# Designing a minibinder for a 2'-5' RNA ligase family protein

A lysine on a loop of the target sits against a cluster of aspartates in the starting design, a 79-residue minibinder. The target is a 2'-5' RNA ligase family protein from a Candidatus Lambdaproteobacteria bacterium, possibly a single domain of it.

Target sequence: MGFAVFIEPEGELRTNILKWKKMIEAKFPNQSYCSHPPHSTLIYVNIKQEEMALVAVGKTLGGFPAFNNKIAEADVFWNDSATGGGHTLYWKIQSNQILFDLQRQVAESLHPFISNNPEPKFVKNVPLLKNSFDRYGFPFIGNHWIPHMTIASLKTCQNDPLIEEFLEQSCEFELDVTEVSCWRVENDQHNCIEKYKLL

Starting binder: MEKKTFEINGKELEIKTDEDKDIDIFYDGELVAFIDKNGGVYIFAPKEIISLIAEFLKKEGLKEIHEKLKRNAHKIYRR

Predicted structure:
Amino acid sequence: MGFAVFIEPEGELRTNILKWKKMIEAKFPNQSYCSHPPHSTLIYVNIKQEEMALVAVGKTLGGFPAFNNKIAEADVFWNDSATGGGHTLYWKIQSNQILFDLQRQVAESLHPFISNNPEPKFVKNVPLLKNSFDRYGFPFIGNHWIPHMTIASLKTCQNDPLIEEFLEQSCEFELDVTEVSCWRVENDQHNCIEKYKLL
Amino acid sequence: MEKKTFEINGKELEIKTDEDKDIDIFYDGELVAFIDKNGGVYIFAPKEIISLIAEFLKKEGLKEIHEKLKRNAHKIYRR
């Protein structure tokens, strides 16, 4: 079954992510990700033994210190295959060792429970991504990962004024990482099944 | 599936359209890039290798693939 581990923004950051999603929906109805709650994905994998996986993740998170971070910049995944070629607007979270350690420790806690993860075709021929996929069921661990919060994916031209406006607007927001949520993902539905406070 | 094979510096360059209608680019047996059916360009090799391939393809008249590789040569895929 699908299992996702998220950081969820709060306060001004959350408000402004929702503001952008609402503005985009008003101009371009039914764009991918507009209706999704604001979040950043630490990992998304298929697992077995969900209850045991939650215990393992919870043990890891209960010993992990809370920390502050921030949004570094706005960017775009151009022609995103995940959305059928849309331009996926996101806010990049500032990379730091603590954040990468959090992702790695969560991924390690899930390692015994990884099950039936379909391998993306590009992974088998890219050794570094294959190593991550084989160990964690997820190729974007560590150096292959861009920590980020998705706004929306737009099916429009690359020089659309809305995309330019998004890239030019200040995104100086703090991100306090004090809680991590775990989600069951089945048939395109996400259901929060647990939240863990960091130390 | 449509396939074209070339040689650059004694190494095989293979360009083929796969089952998903992506254009896959193999150099010396490794996947160095692909262009998906929606026009997304995904790079998995250093800029120097991608640039070498892009210039070769320009000479072979594969202008669309040349342009996509040239524009994206600096962007090893991350997510």

Every structure and outcome here comes from computational prediction, and none has been measured in an assay.

## The aspartates facing target K121

Trial 1 makes the change D22G on the binder's third strand, where D22 forms a salt bridge with target K121, as do binder D18 and D20. The result is a large predicted loss, and the complex can no longer be modelled reliably. Glycine removes the charge and may also loosen the strand.

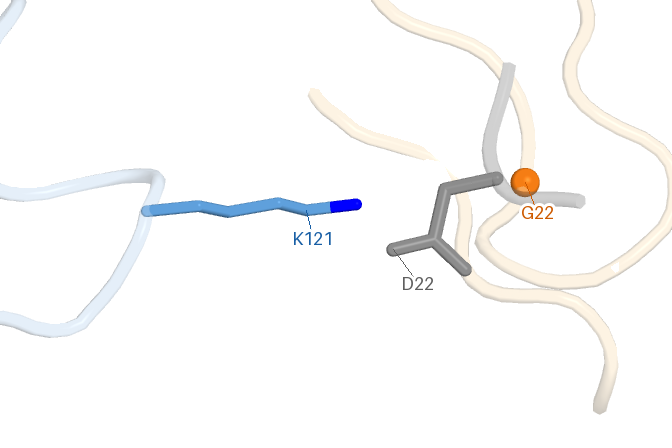
D22G near target K121, with the variant laid onto the earlier pose, the old side chain gray, the new one orange and target residues blue. Here and below, any dashes link polar atoms that lie close in one sampled model; the description keeps to bonds found in a majority of the models.

Trial 2 tries D18E, lengthening the second-strand residue that pairs with target K121. This too is predicted to diminish binding sharply, leaving the binder's placement uncertain. Since the charge is preserved, the likely problem is geometry: an extra methylene may put the carboxylate out of position.

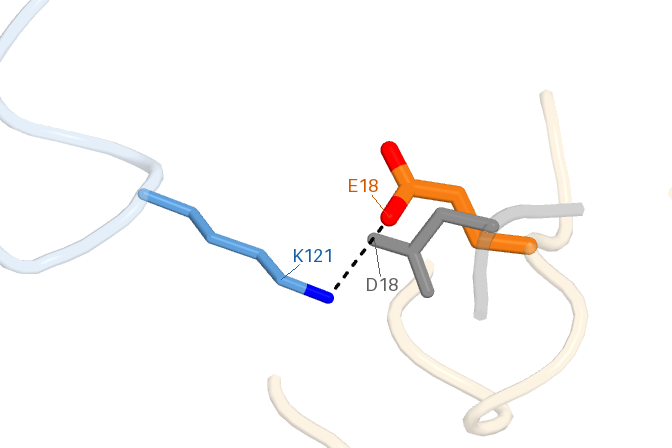
D18E, shown with target K121.

## The binder's tail and sheet

Trial 3 introduces R78F in the binder's C-terminal tail. The arginine hydrogen-bonds to the backbone of target N143 and W145, rests against H144 and I146, and lies near the like-charged K92. The variant is a far poorer predicted binder, with no dependable pose. A rigid, bulky ring may not fit where a flexible chain can adapt.

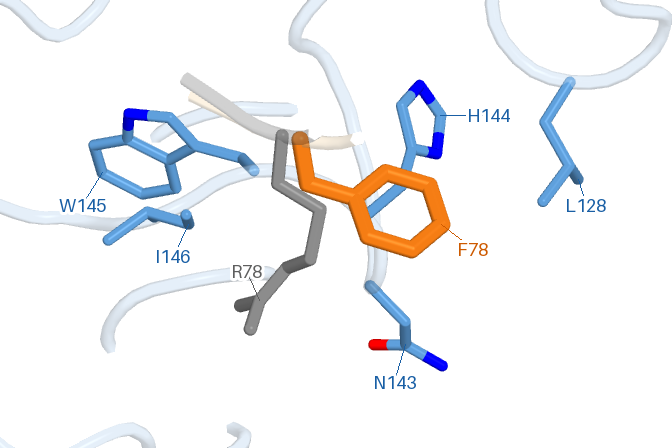
R78F, shown with target L128, N143, H144, W145 and I146.

Trial 4 combines D24E+N38A+F44Y. Binder D24 has no stable contact, N38 touches target G85, and F44 lies against target F122, V126 and L129. Predicted binding falls steeply, and no reliable arrangement emerges. A hydroxyl may be unwelcome in the hydrophobic patch around position 44, but the trial cannot separate the changes.

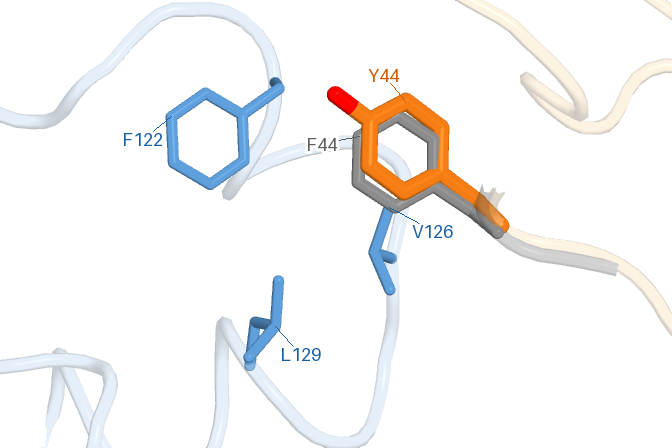
F44Y near target F122, V126 and L129, with the variant laid onto the earlier pose.

Trial 5 takes D24E alone, at a third-strand position that makes no lasting contact. It is predicted to boost binding and becomes the best design so far. E24 hydrogen-bonds to target N125, probably thanks to its longer reach. Binder F34 now meets target K121, and binder D36 and N38 replace Y42 as hydrogen-bond partners of target S81. The loss in trial 4 therefore seems to require N38A, F44Y or both.

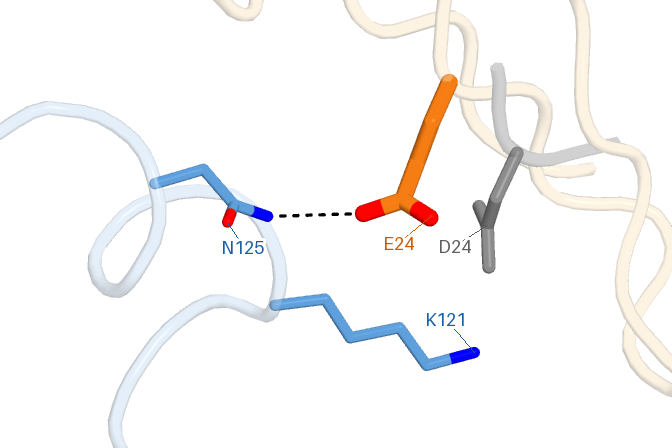
D24E, shown with target K121 and N125.

Trial 6 tests R78N. In the design now carrying E24, binder R78 leans on target F77. Predicted binding is essentially unchanged, and the change is not kept. N78 only grazes target F77 and I146, while binder R79 gains a backbone hydrogen bond with I146 and E24 loses its bond to target N125. Arginine's charge appears dispensable here.

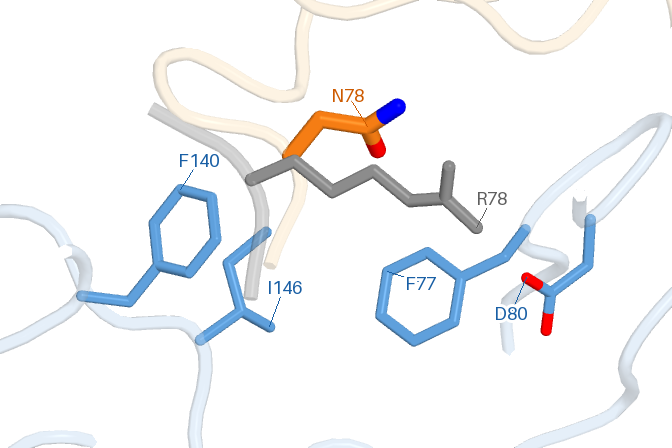
R78N, shown with target F77, D80, F140 and I146.

## The binder's loops and helices

Trial 7 places N38L in a binder loop, where the asparagine hydrogen-bonds to target S81 and touches G85. The outcome is a predicted gain, and L38 joins the best design so far. Leucine lies across target S81, G84 and G85. Glycines leave their backbone exposed, so covering it with a nonpolar side chain may be worth more than the lost hydrogen bond.

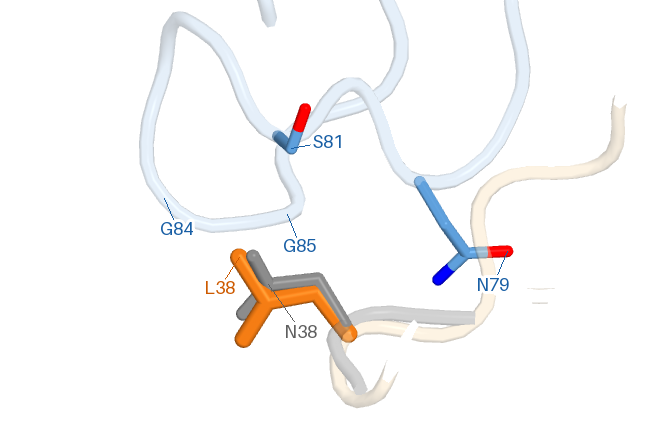
N38L, shown with target N79, S81, G84 and G85.

Trial 8 makes K58E+K68L+R78I. The lysines sit on the binder's helices without persistent target contacts, and R78 now rests on target H144. The variant is a better predicted binder, so all three changes are carried forward. E58 and L68 also make no regular contact, whereas I78 nestles against target V126, L128, L129 and H144. Binder Y77 gains a backbone hydrogen bond to H144. The hydrophobic fit of I78 is a plausible cause, although the helix changes could contribute indirectly.

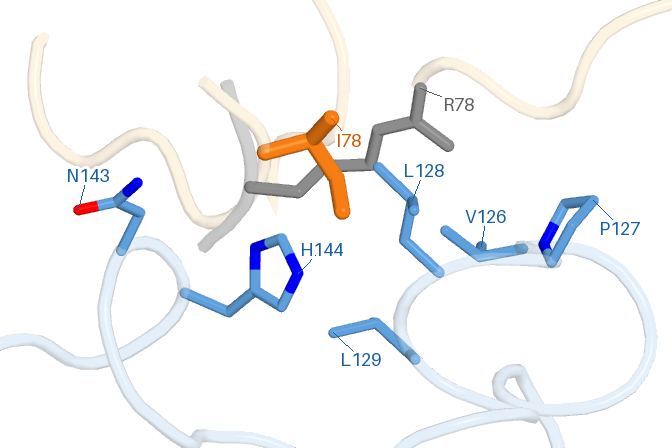
R78I, shown with target V126, P127, L128, L129, N143 and H144.

## The surfaces around target N125 and S81

Trial 9 adds a hydroxyl with F26Y, on a third-strand ring that lies against target N125. The change is predicted to diminish binding and is dropped. Y26 hydrogen-bonds to N125, but binder E24 stops doing so. The two may compete for the same partner, with tyrosine the less favorable choice.

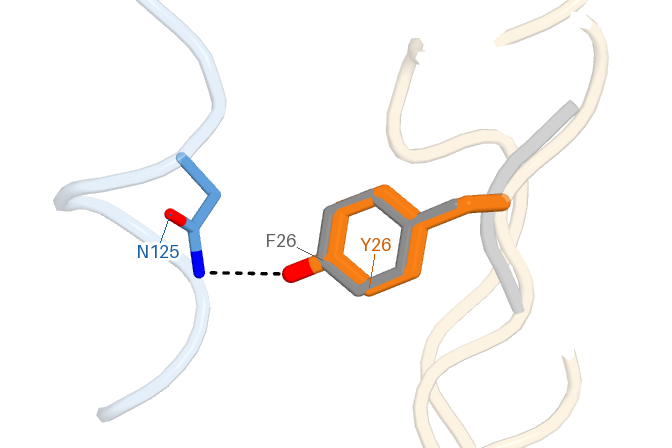
F26Y, shown with target N125.

Trial 10 turns to L38M. The binder's leucine covers target S81, G84 and G85 and makes a backbone hydrogen bond with target N79. The prediction stays level, so leucine remains. Methionine covers the same stretch without that bond, suggesting that nonpolar coverage matters more than exact shape.

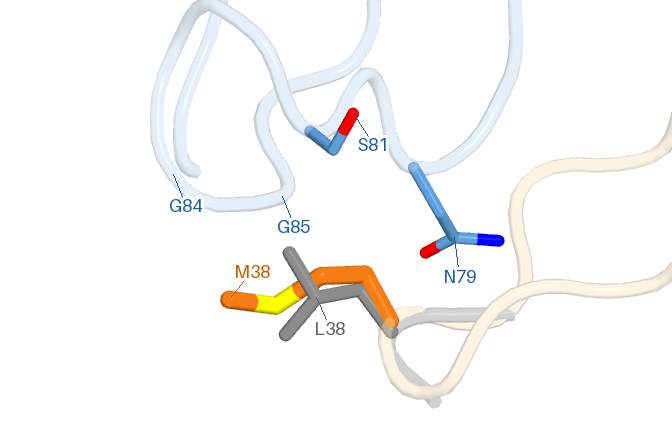
L38M, shown with target N79, S81, G84 and G85.

Trial 11 applies L31A on the binder's fourth strand, where leucine touches target F122, N125 and V126. Predicted binding holds about steady, and L31 stays. Alanine reaches only N125, so the other contacts apparently add little, perhaps because binder F34 and F44 also cover that region.

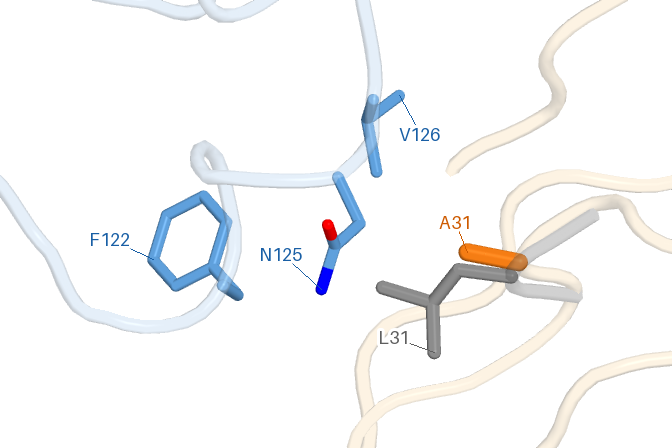
L31A, shown with target F122, N125 and V126.

## The hydrophobic patch, tail and third strand

Trial 12 combines F44L+H74E+I78R. Binder F44 sits on target F122, V126 and L129, H74 touches and hydrogen-bonds to target D75, and I78 contacts target V126, L128, L129 and H144. A large predicted loss follows, with no trustworthy pose. Leucine may underfill the patch, glutamate may repel D75, and arginine gives up isoleucine's hydrophobic character. Their separate shares are unknown.

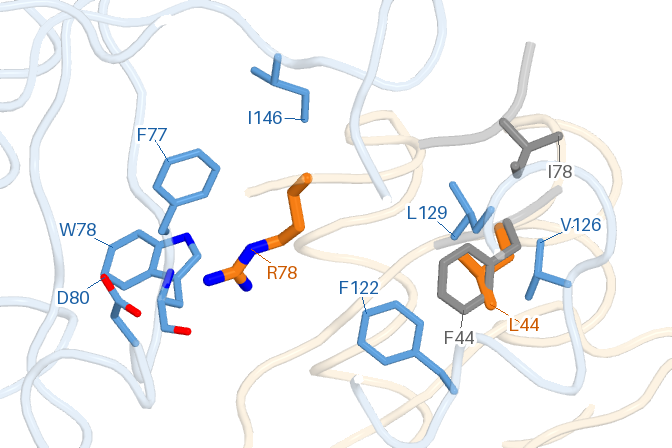
I78R and F44L near target F77, F122, V126, L129 and I146, with the variant laid onto the earlier pose.

Trial 13 makes L31A+K75E+R79K. Binder L31 touches target F122, N125 and V126. Binder K75 forms a salt bridge with target D75, hydrogen-bonds to the V76 backbone and lies against F77, while binder R79 merely brushes target H144 and W145. The combination is a much poorer predicted binder. A31 keeps only N125, neither E75 nor K79 holds a contact, and binder H74 loses its hydrogen bond to target D75. With L31A neutral alone, the charge reversal beside D75 is the leading suspect.

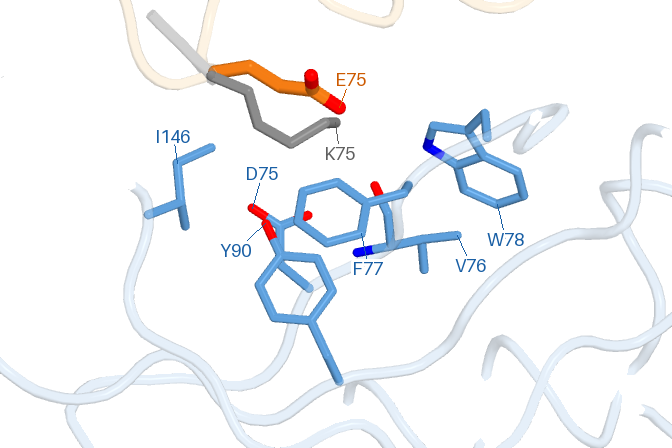
K75E, shown with target D75, V76, F77, W78, Y90 and I146.

Trial 14 brings together F26Y+F34Y+I78T. Binder F26 contacts target N125, F34 contacts target K121 and F122, and I78 rests on target V126, L128, L129 and H144. Together they give a predicted loss. Y26 again hydrogen-bonds to N125 in place of binder E24, Y34 retains only F122, and T78 shifts to target F140. F26Y is unfavorable by itself, so the other two cannot be judged.

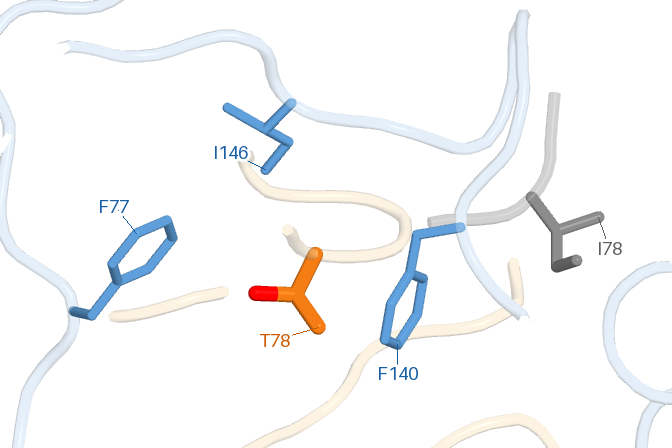
I78T near target F77, F140 and I146, with the old binder laid onto the new pose.

Trial 15 tests D22Y, replacing an aspartate that pairs with target K121. It is predicted to diminish binding severely, and the binder finds no well-defined placement. As both tiny glycine and bulky tyrosine fare badly here, the missing carboxylate is the simplest explanation.

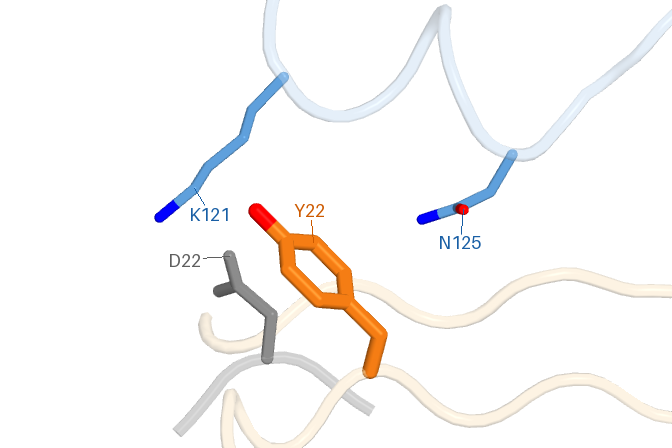
D22Y, shown with target K121 and N125.

Trial 16 isolates R79K at the binder's terminus, where arginine only skims target H144 and W145. There is no appreciable predicted difference, and R79 stays. Lysine makes no lasting contact, so this side chain seems to matter little. That strengthens the case against K75E in trial 13, though a combined effect remains possible.

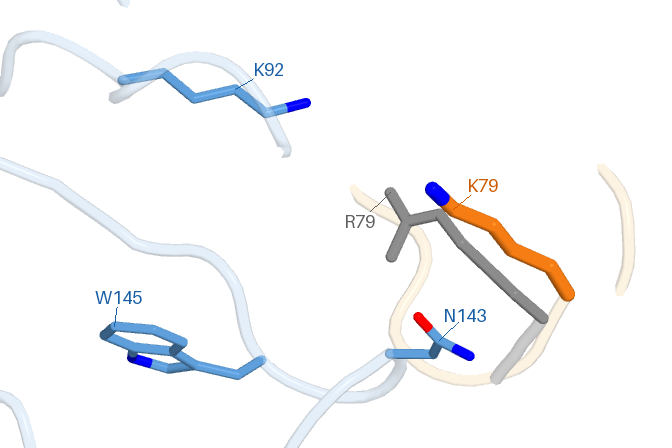
R79K, shown with target K92, N143 and W145.

## The complete interface

The best design overall comes from trial 8 and carries D24E+N38L+K58E+K68L+R78I. It is a far better predicted binder than the start, and its interface is modelled with confidence.

Final binder: MEKKTFEINGKELEIKTDEDKDIEIFYDGELVAFIDKLGGVYIFAPKEIISLIAEFLEKEGLKEIHELLKRNAHKIYIR

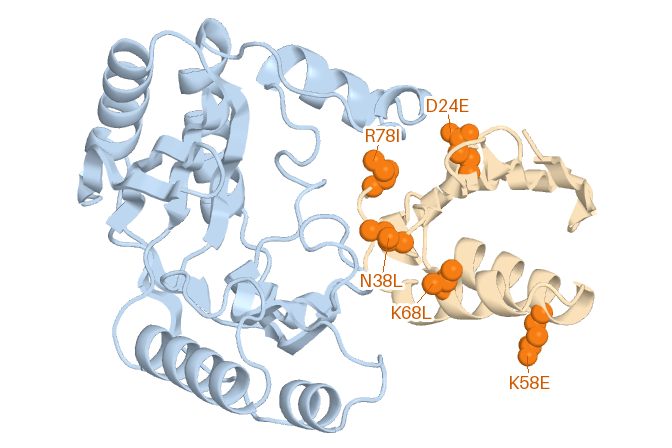
The whole final complex, with the target pale blue, the binder pale orange and side chains that differ from the start as orange spheres.

The predictions favor an acidic cluster around target K121, with aspartate at binder positions 18 and 22. D20 shares that partner but is untested. For target N125 they favor glutamate at binder 24, with phenylalanine beside it at 26. The target's S81, G84 and G85 loop suits leucine or methionine at binder 38.

In the preferred model, binder F34, Y42, F44, Y77 and I78 cover the nonpolar surface of target F122, V126, L128, L129 and F140, and binder H74 and K75 engage target D75. Evidence for F34, F44, H74, K75 and I78 comes only from combined changes, and Y42 and Y77 are untested. Binder 31 tolerates alanine, and 79 tolerates lysine.

The predictions argue against lengthening binder D18, removing the charge at 22, adding a hydroxyl at 26 or placing phenylalanine at 78. More tentatively, they discourage replacing F44 or putting acidic side chains opposite target D75.